Side-chain swaps in a minibinder against demethylmenaquinone methyltransferase

The starting design was a 93-residue, three-helix minibinder that sat against a largely helical surface of a bacterial demethylmenaquinone methyltransferase. All structures and binding effects described here were computed, and none was measured.

Target sequence: MQSAAKFWDKMAHRYAETPIRDMDSYEYTLERTRSYLKQSDRVLELGCGTGTTAVNLAGSAGVVVASDLAAEMVQIGKTRAAEANADNVYFVQADVDDAELREDPYDVVMAFNLLHLIEDIDVALAHIRDMVKPGGVFISKTVCLAESGGSLKLRAIKLALPLMQLLGKAPFVRFFSIGALERAFEKAGFEIIESGNFPARPPSRYLVVRRK

Starting binder sequence: SAEMEEFKEFLVFLYRVLKMLRRRNARRGISPENPGARFITEYYFQAIDLIREHFPEVKNLEDYEVPDDEDENEEFLDEFMMMLLDLMGRNQQ

This is the structural model for those sequences.
């Protein structure tokens, strides 16, 4: 099985060329997220992908650090930030587990479309807690595939995923229920202050949580 | 419906992936009794059955072309994986 970094490096340019399919949900949660940002804030985005969200939020924060495991994602993000003149966005190749992300905690940490790809969610959330200042917020959006009973998308995934895993071509994917995701946050010492599903089917759970 | 068209497109692509893999196993001399090869063959016939049951308008499955060369096989699998990631709701950004 190739590493997650190698997988995403290989797929980065195809991913970059794929349009946003649910623009209404994206824009809604982007504006909800923006409402938690201040011009004085140091903000970290984990798993930033090609950098679209980091660049879109740049004007709402003092500095945005955008990290991704994949070097090709980081390179695409740097190009996008330059094209947008987003001078306060800094791209870093880093794993969620890298200790340097915890050396100087952030006012806000964000993770969009990431948590379902992490094998040890409890360890990752413990690390993320240390990235957030006490009283700061962590904002995430995570697809909850265990909630998709009967949907054609879930059936398609359940047919294909074991095959692709047998071939060593699929990354790890965790099937969260909403309850399991929220319990993992609470176990890690976060308090939920805003939640909702955007989109509702399959549910992608938007969570704003405060570090206790 | 749009959901049924997505499922149809998925099943046809899955069928073509399984057909490609069976041909690749044959070229590599992998025994049909190999557990991985059996798994692929079982899924191959299940895909055919589902297509025939739900999408009888899809004809001549045996005539569908699939890649024969290793680099094209890998690109084909990458395209299928992108389709699967899209279906898993990676949420466009």
């Amino acid at each position: 099985m190739q590493s997650a970094a190698k997988f995403w490096d290989k797929m980065a340019h195809r991913y970059a060329e794929t349009p946003i399919r649910d623009m209404d949900s994206y824009e809604y949660t982007l504006e909800r997220t923006r409402s938690y940002l201040k011009q004085s804030d140091r903000v970290l985005e984990l798993g930033c992908g090609t950098g679209t969200t980091a660049v879109n939020l740049a004007g709402s924060a003092g500095v945005v650090v955008a990290s991704d495991l994949a070097a090709e994602m980081v390179q695409i993000g740097k190009t996008r930030a330059a094209e947008a003149n987003a001078d306060n966005v800094y791209f870093v190749q880093a794993d969620v587990d890298d200790a340097e992300l915890r050396e100087d905690p952030y006012d806000v940490v964000m993770a969009f479309n990431l948590l379902h790809l992490i094998e040890d969610i409890d360890v990752a959330l413990a690390h993320i807690r240390d990235m957030v200042k006490p009283g700061g917020v962590f904002i995430s959006k995570t697809v909850c595939l265990a909630e998709s009973g009967g949907s054609l998308k879930l059936r398609a995934i359940k047919l294909a995923l074991p095959l692709m895993q047998l071939l060593g071509k699929a990354p790890f994917v965790r099937f969260f229920s909403i309850g399991a995701l929220e319990r993992a946050f609470e176990k890690a010492g976060f308090e939920i202050i805003e939640s909702g599903n955007f989109p509702a089917r399959p549910p992608s759970r938007y969570l704003v949580v405060r570090r206790k | 419906s749009a959901e049924m068209e997505e499922f149809k497109e998925f099943l046809v692509f899955l069928y073509r992936v399984l057909k490609m893999l069976r041909r690749r196993n044959a070229r590599r001399g992998i025994s049909p009794e190999n557990p991985g090869a059996r798994f692929i063959t079982e899924y191959y016939f299940q895909a055919i059955d589902l297509i025939r049951e739900h999408f009888p308008e899809v004809k001549n499955l045996e005539d569908y072309e699939v890649p024969d060369d290793e680099d094209e096989n890998e690109e084909f699998l990458d395209e299928f994986m992108m389709m699967l990631l899209d279906l898993m709701g990676r949420n466009q950004q």

The binder's first two helices lay along a hydrophobic stretch of the target running from L152 to L167. Its third helix set leucines and methionines against that stretch and against target F7, W8 and M11, while its acidic residues paired with target K10, K169 and R21. The tail reached toward target Y15 and I20. Each step below was made on the best design so far, called the incumbent, and compared with it.

Step 1 was F7I, in the binder's first helix, where the phenylalanine had rested on target L152. The binder was now predicted to bind far more readily, and F7I was carried forward. The isoleucine touched both L152 and K153 of the target, while binder E3 gained a salt bridge to K153 and binder L11 reached target A156. The smaller, branched side chain probably let the helix settle more snugly.

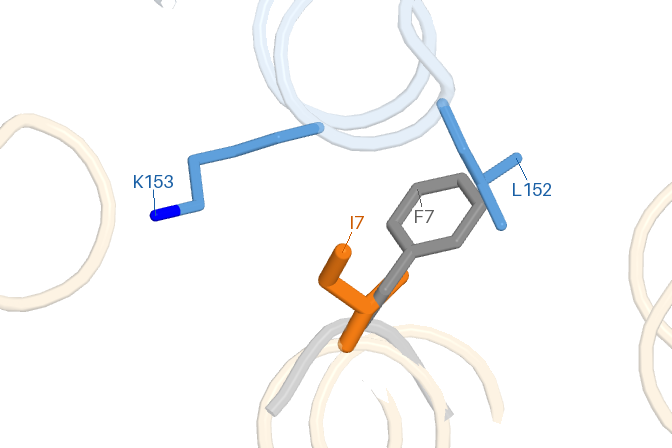
F7I beside target L152 and K153, with the old side chain in gray, the new one in orange and target residues in blue. These views use one predicted model apiece and draw its polar contacts as dashes; the text counts only contacts that most of the models share.

Step 2 was L21W, farther along the first helix, where the leucine touched target L167. According to the structural model, the swap left binding unaffected, and the incumbent stayed. The tryptophan met the same target leucine and nothing new, so its extra surface apparently went unused.

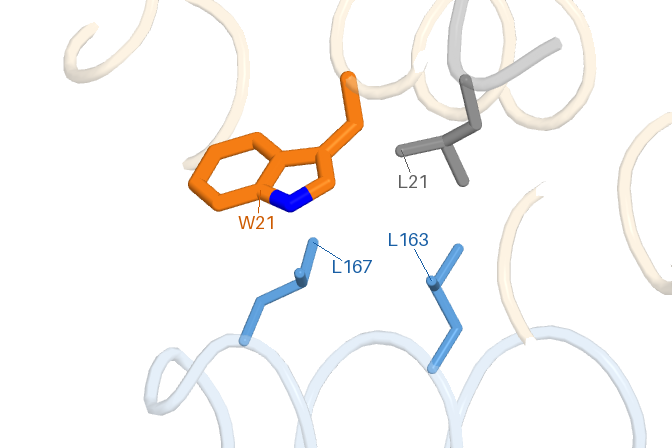
L21W with target L163 and L167.

Step 3 was L18M+E74D. Binder L18, in the first helix, had lain against target L163, and E74, in the third, had formed a salt bridge with target K169. Predicted binding held, and neither swap was kept. The methionine still covered L163, and the aspartate paired with target K10 as well as K169. Both swaps preserved the character of the side chain, which may explain why so little changed.

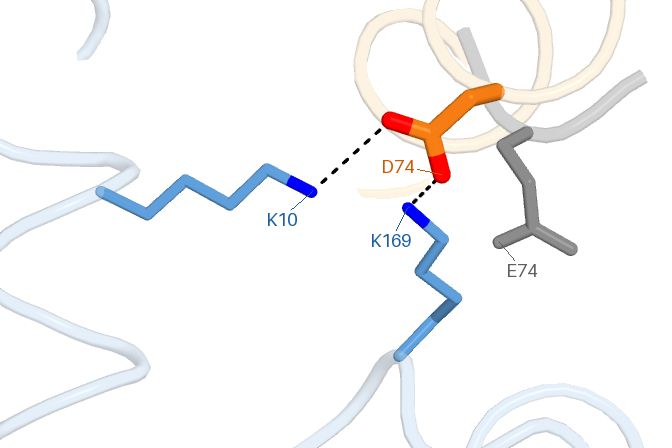
E74D with target K10 and K169.

Step 4 was L84V, at a third-helix position that nestled against target I157, A160 and L161. Computed binding came out about equal to the incumbent's, so the leucine remained. The shorter valine only grazed A160 and L161, but binder E75 gained a salt bridge to target R14 and binder M88 reached target L145. Those gains may have offset the looser fit.

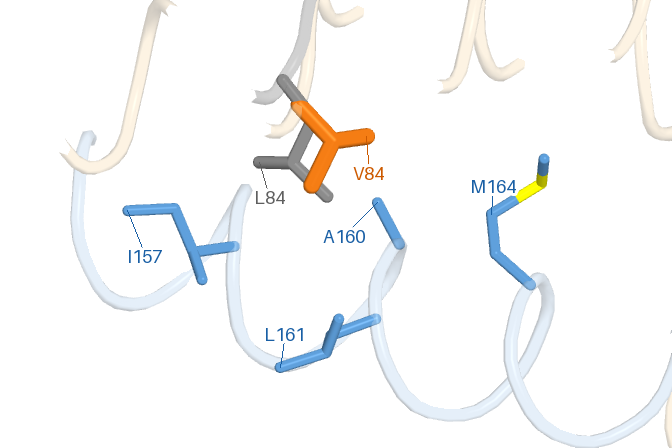
L84V among target I157, A160, L161 and M164.

Step 5 was G36K+F55W. Binder G36, in the second helix, had no consistent contact with the target, and F55, in the following loop, leaned on target L152. The pair was predicted to be an improvement, and both swaps entered the incumbent. The lysine lay against target L166 and the tryptophan stayed on L152. Binder M4 and L50 also closed around L152, and binder E53 paired with target R155, although binder Y43 lost target L163. Fuller burial of L152 is a plausible reason, but the credit cannot be assigned to either swap alone.

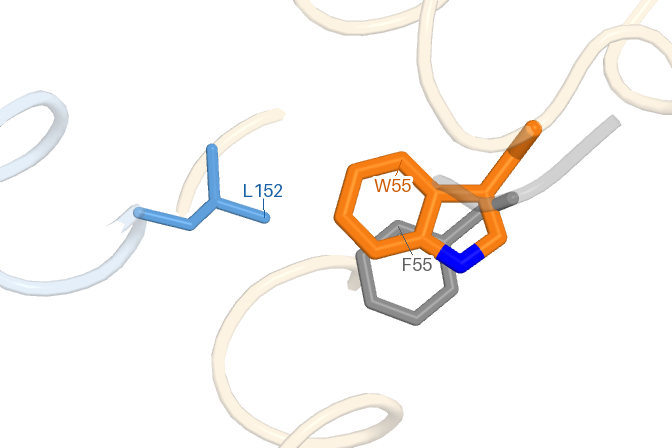
F55W beside target L152.

Step 6 was R90M, in the binder's tail, where the arginine had touched target Y15 and T18 and hydrogen-bonded to the T18 backbone. The modelled binder now bound more readily, and the swap was kept. The methionine settled against target H116, L117 and V173 and made a backbone hydrogen bond to Y15. Binder M88 gained target L161, while binder Q92 left target N113. A flexible, uncharged side chain seemed to suit this largely nonpolar patch, which the arginine had not used.

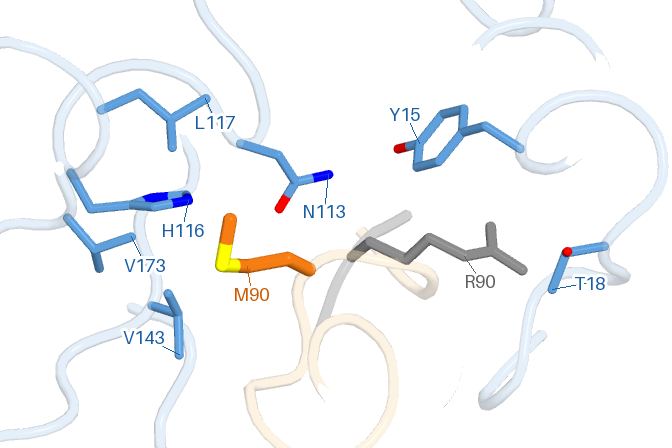
R90M with target Y15, T18, H116, L117, V173 and nearby residues.

Step 7 was K36E+M81F. Binder K36 had rested on target L166, and M81, in the third helix, had sat among target F7, M11, M164 and A170. In the model, the pair made no appreciable difference to binding, and it was set aside. The glutamate still touched L166, suggesting that this contact did not depend on the sign of the charge. The phenylalanine kept target F7 and A170 but exchanged M11 and M164 for W8 and P171, and contacts elsewhere were both gained and lost.

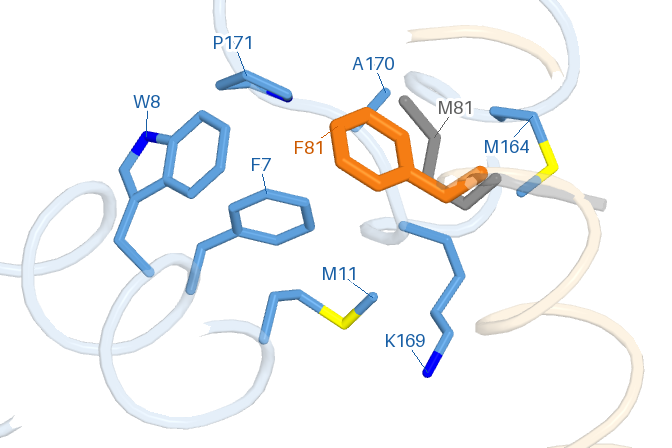
M81F with target F7, W8, M11, M164, K169, A170 and P171.

Step 8 was E3K, a charge reversal near the start of the first helix, where the glutamate had formed salt bridges with target K153 and R201. Binding was predicted to hold, and the incumbent was unchanged. The lysine found no lasting partner on the target. The contacts do not explain the tolerance, though salt bridges exposed to water often contribute little net stability.

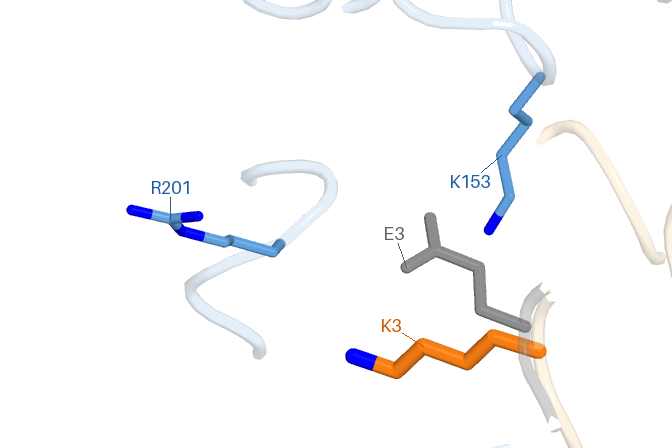
E3K with target K153 and R201.

Step 9 was L84I, again replacing the binder leucine that met target I157, A160 and L161. With this swap, modelled binding came out level with the incumbent's, and the leucine was retained. The isoleucine touched target A160 and M164, while binder M90 gained target W8 and binder D78 and D86 lost some packing. Taken with the valine result, this suggested that the site accepted several aliphatic shapes.

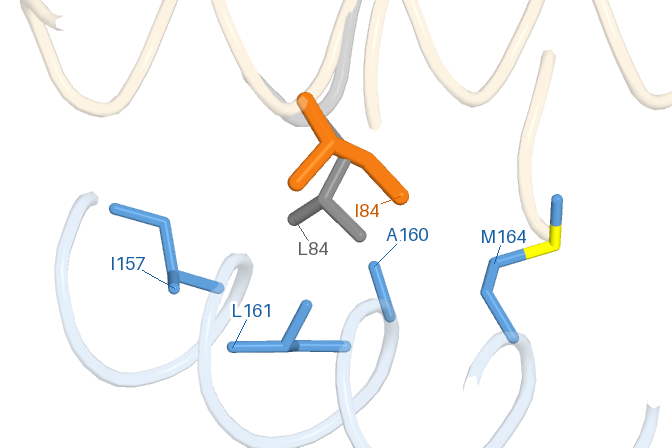
L84I among target I157, A160, L161 and M164.

Step 10 was F10N, in the first helix, where the ring had covered target A156 and A160. The prediction made it a likely wash, and it was not kept. The asparagine made no regular contact, and binder M81 lost target M11. In the tail, however, binder Q92 gained a backbone hydrogen bond to target N113, and binder Q93 bonded to target T50 and T52. Either these compensated or the ring had contributed little.

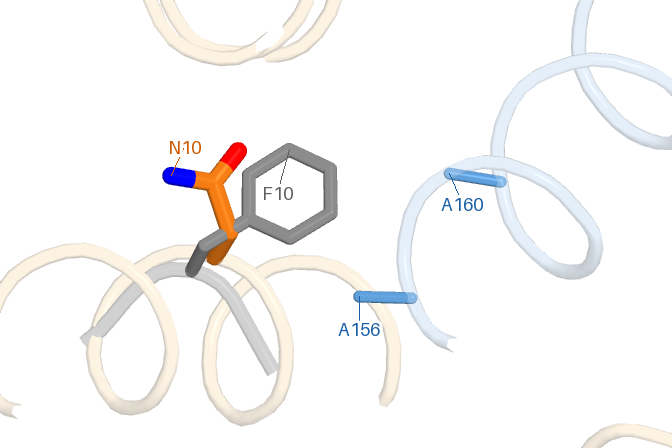
F10N with target A156 and A160.

Step 11 was M81F alone, at the binder methionine that touched target F7, M11, M164 and A170. The binder was expected to bind as before, so the methionine stayed. The ring again met target F7, W8, A170 and P171. Binder L85 and Q92 gained target Y15, while binder D78 lost its salt bridge to target K10. This looked like an even trade, and it made it unlikely that K36E had masked a benefit in step 7.

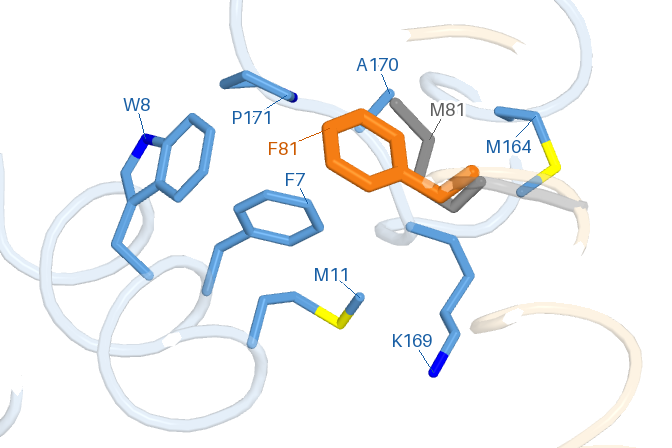
M81F among target F7, W8, M11, M164, K169, A170 and P171.

Step 12 was H54D, at the end of the second helix, where the histidine had leaned on target L152. The structural model showed binding to be unaffected, and the incumbent stood. The aspartate only brushed L152. Binder M4, I7 and W55 also covered that leucine, which probably made the histidine dispensable.

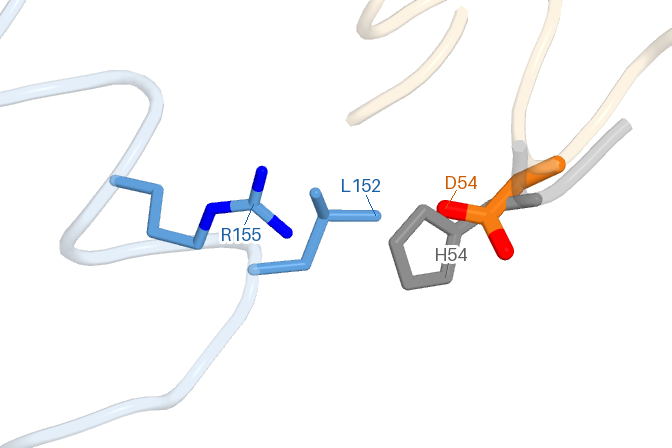
H54D with target L152 and R155.

Step 13 was D86E, late in the third helix. The aspartate had held target R21 through packing, a salt bridge and a backbone hydrogen bond. Computed binding held steady, and the swap was not adopted. The longer glutamate kept the backbone bond, gave up the salt bridge and touched target T18, suggesting that this charge pair was not essential.

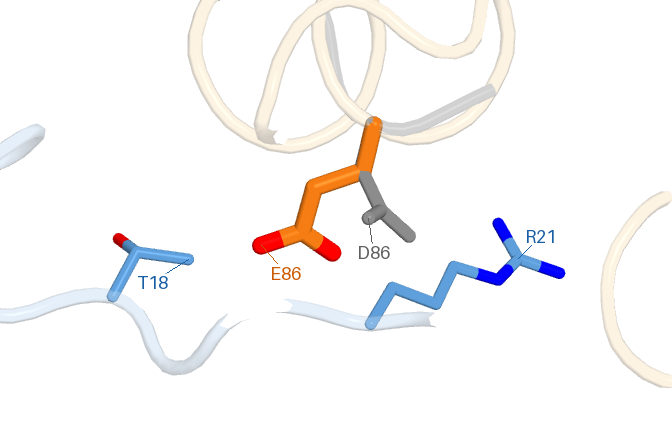
D86E with target T18 and R21.

Step 14 was L14V+E74G. Binder L14, in the first helix, had pressed against target L159 and A160, and binder E74 had paired with target K10 and K169. Predicted binding came out far weaker than the incumbent's, and the pair was dropped. The valine reached only L159, and the glycine had no stable contact. Binder Q46 also lost L159, and binder L77 and D78 both lost K169. Thinner packing, lost charge pairing and glycine's tendency to loosen a helix could all have contributed, and neither swap was tested alone.

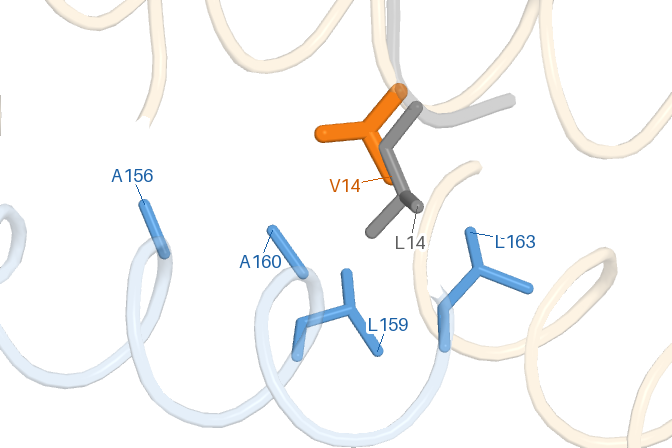
L14V with target A156, L159, A160 and L163.

Step 15 was L87W+M90Y. Binder L87, near the end of the third helix, had touched target K153 and I157, and binder M90 had occupied the patch formed by target H116, L117 and V173. The pair was predicted to be a large setback, and the incumbent stayed. The tryptophan kept the leucine's partners, while the tyrosine kept H116, L117 and the backbone bond to target Y15 but exchanged V173 for target W8. Salt bridges from binder E3 to target K153 and from binder E74 to target K10 disappeared. The bulkier rings may have shifted the binder, though the responsibility of each remained unclear.

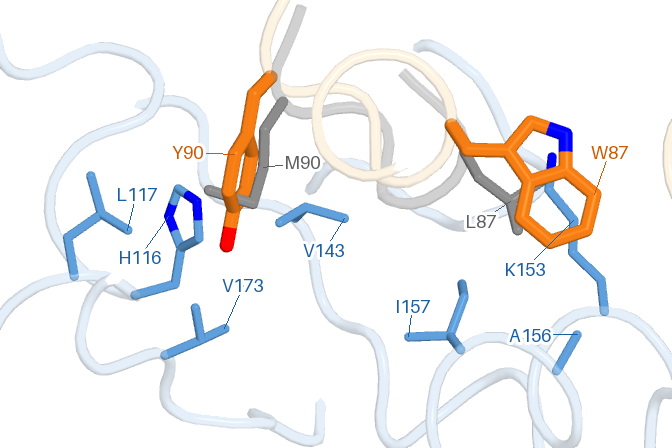
L87W+M90Y with target H116, L117, K153, I157, V173 and nearby residues.

The best design overall carried F7I+G36K+F55W+R90M. It ranked far above the start in predicted binding, and its interface was modelled with confidence.

Final binder sequence: SAEMEEIKEFLVFLYRVLKMLRRRNARRGISPENPKARFITEYYFQAIDLIREHWPEVKNLEDYEVPDDEDENEEFLDEFMMMLLDLMGMNQQ

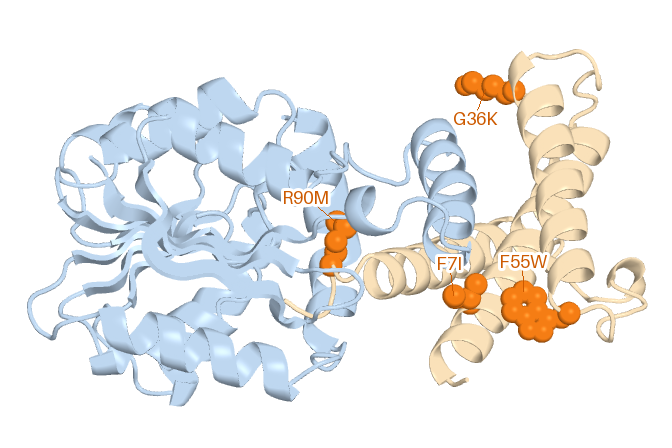
The whole final complex, with the target in pale blue, the binder in pale orange and the side chains that differ from the start as orange spheres.

Against this target, the predictions favor hydrophobic coverage of the stretch from L152 to L167, supplied by binder positions such as 7, 14, 18, 39, 80, 81, 84 and 88. The clearest preferences are for isoleucine over phenylalanine at binder position 7, beside target L152 and K153, and for methionine over arginine at 90, against target H116, L117 and V173. Tryptophan at binder position 55 and lysine at 36 are favored as a pair, though the positive charge at 36 appears unnecessary. Acidic residues at binder positions 74 and 78 complement target K10 and K169.

Binder positions 3, 10, 18, 21, 54, 81, 84 and 86 tolerated the swaps tried without any predicted gain. The changes the predictions warn against are shortening binder L14 while replacing the acid at 74 with glycine, and placing large aromatic side chains at 87 and 90 together.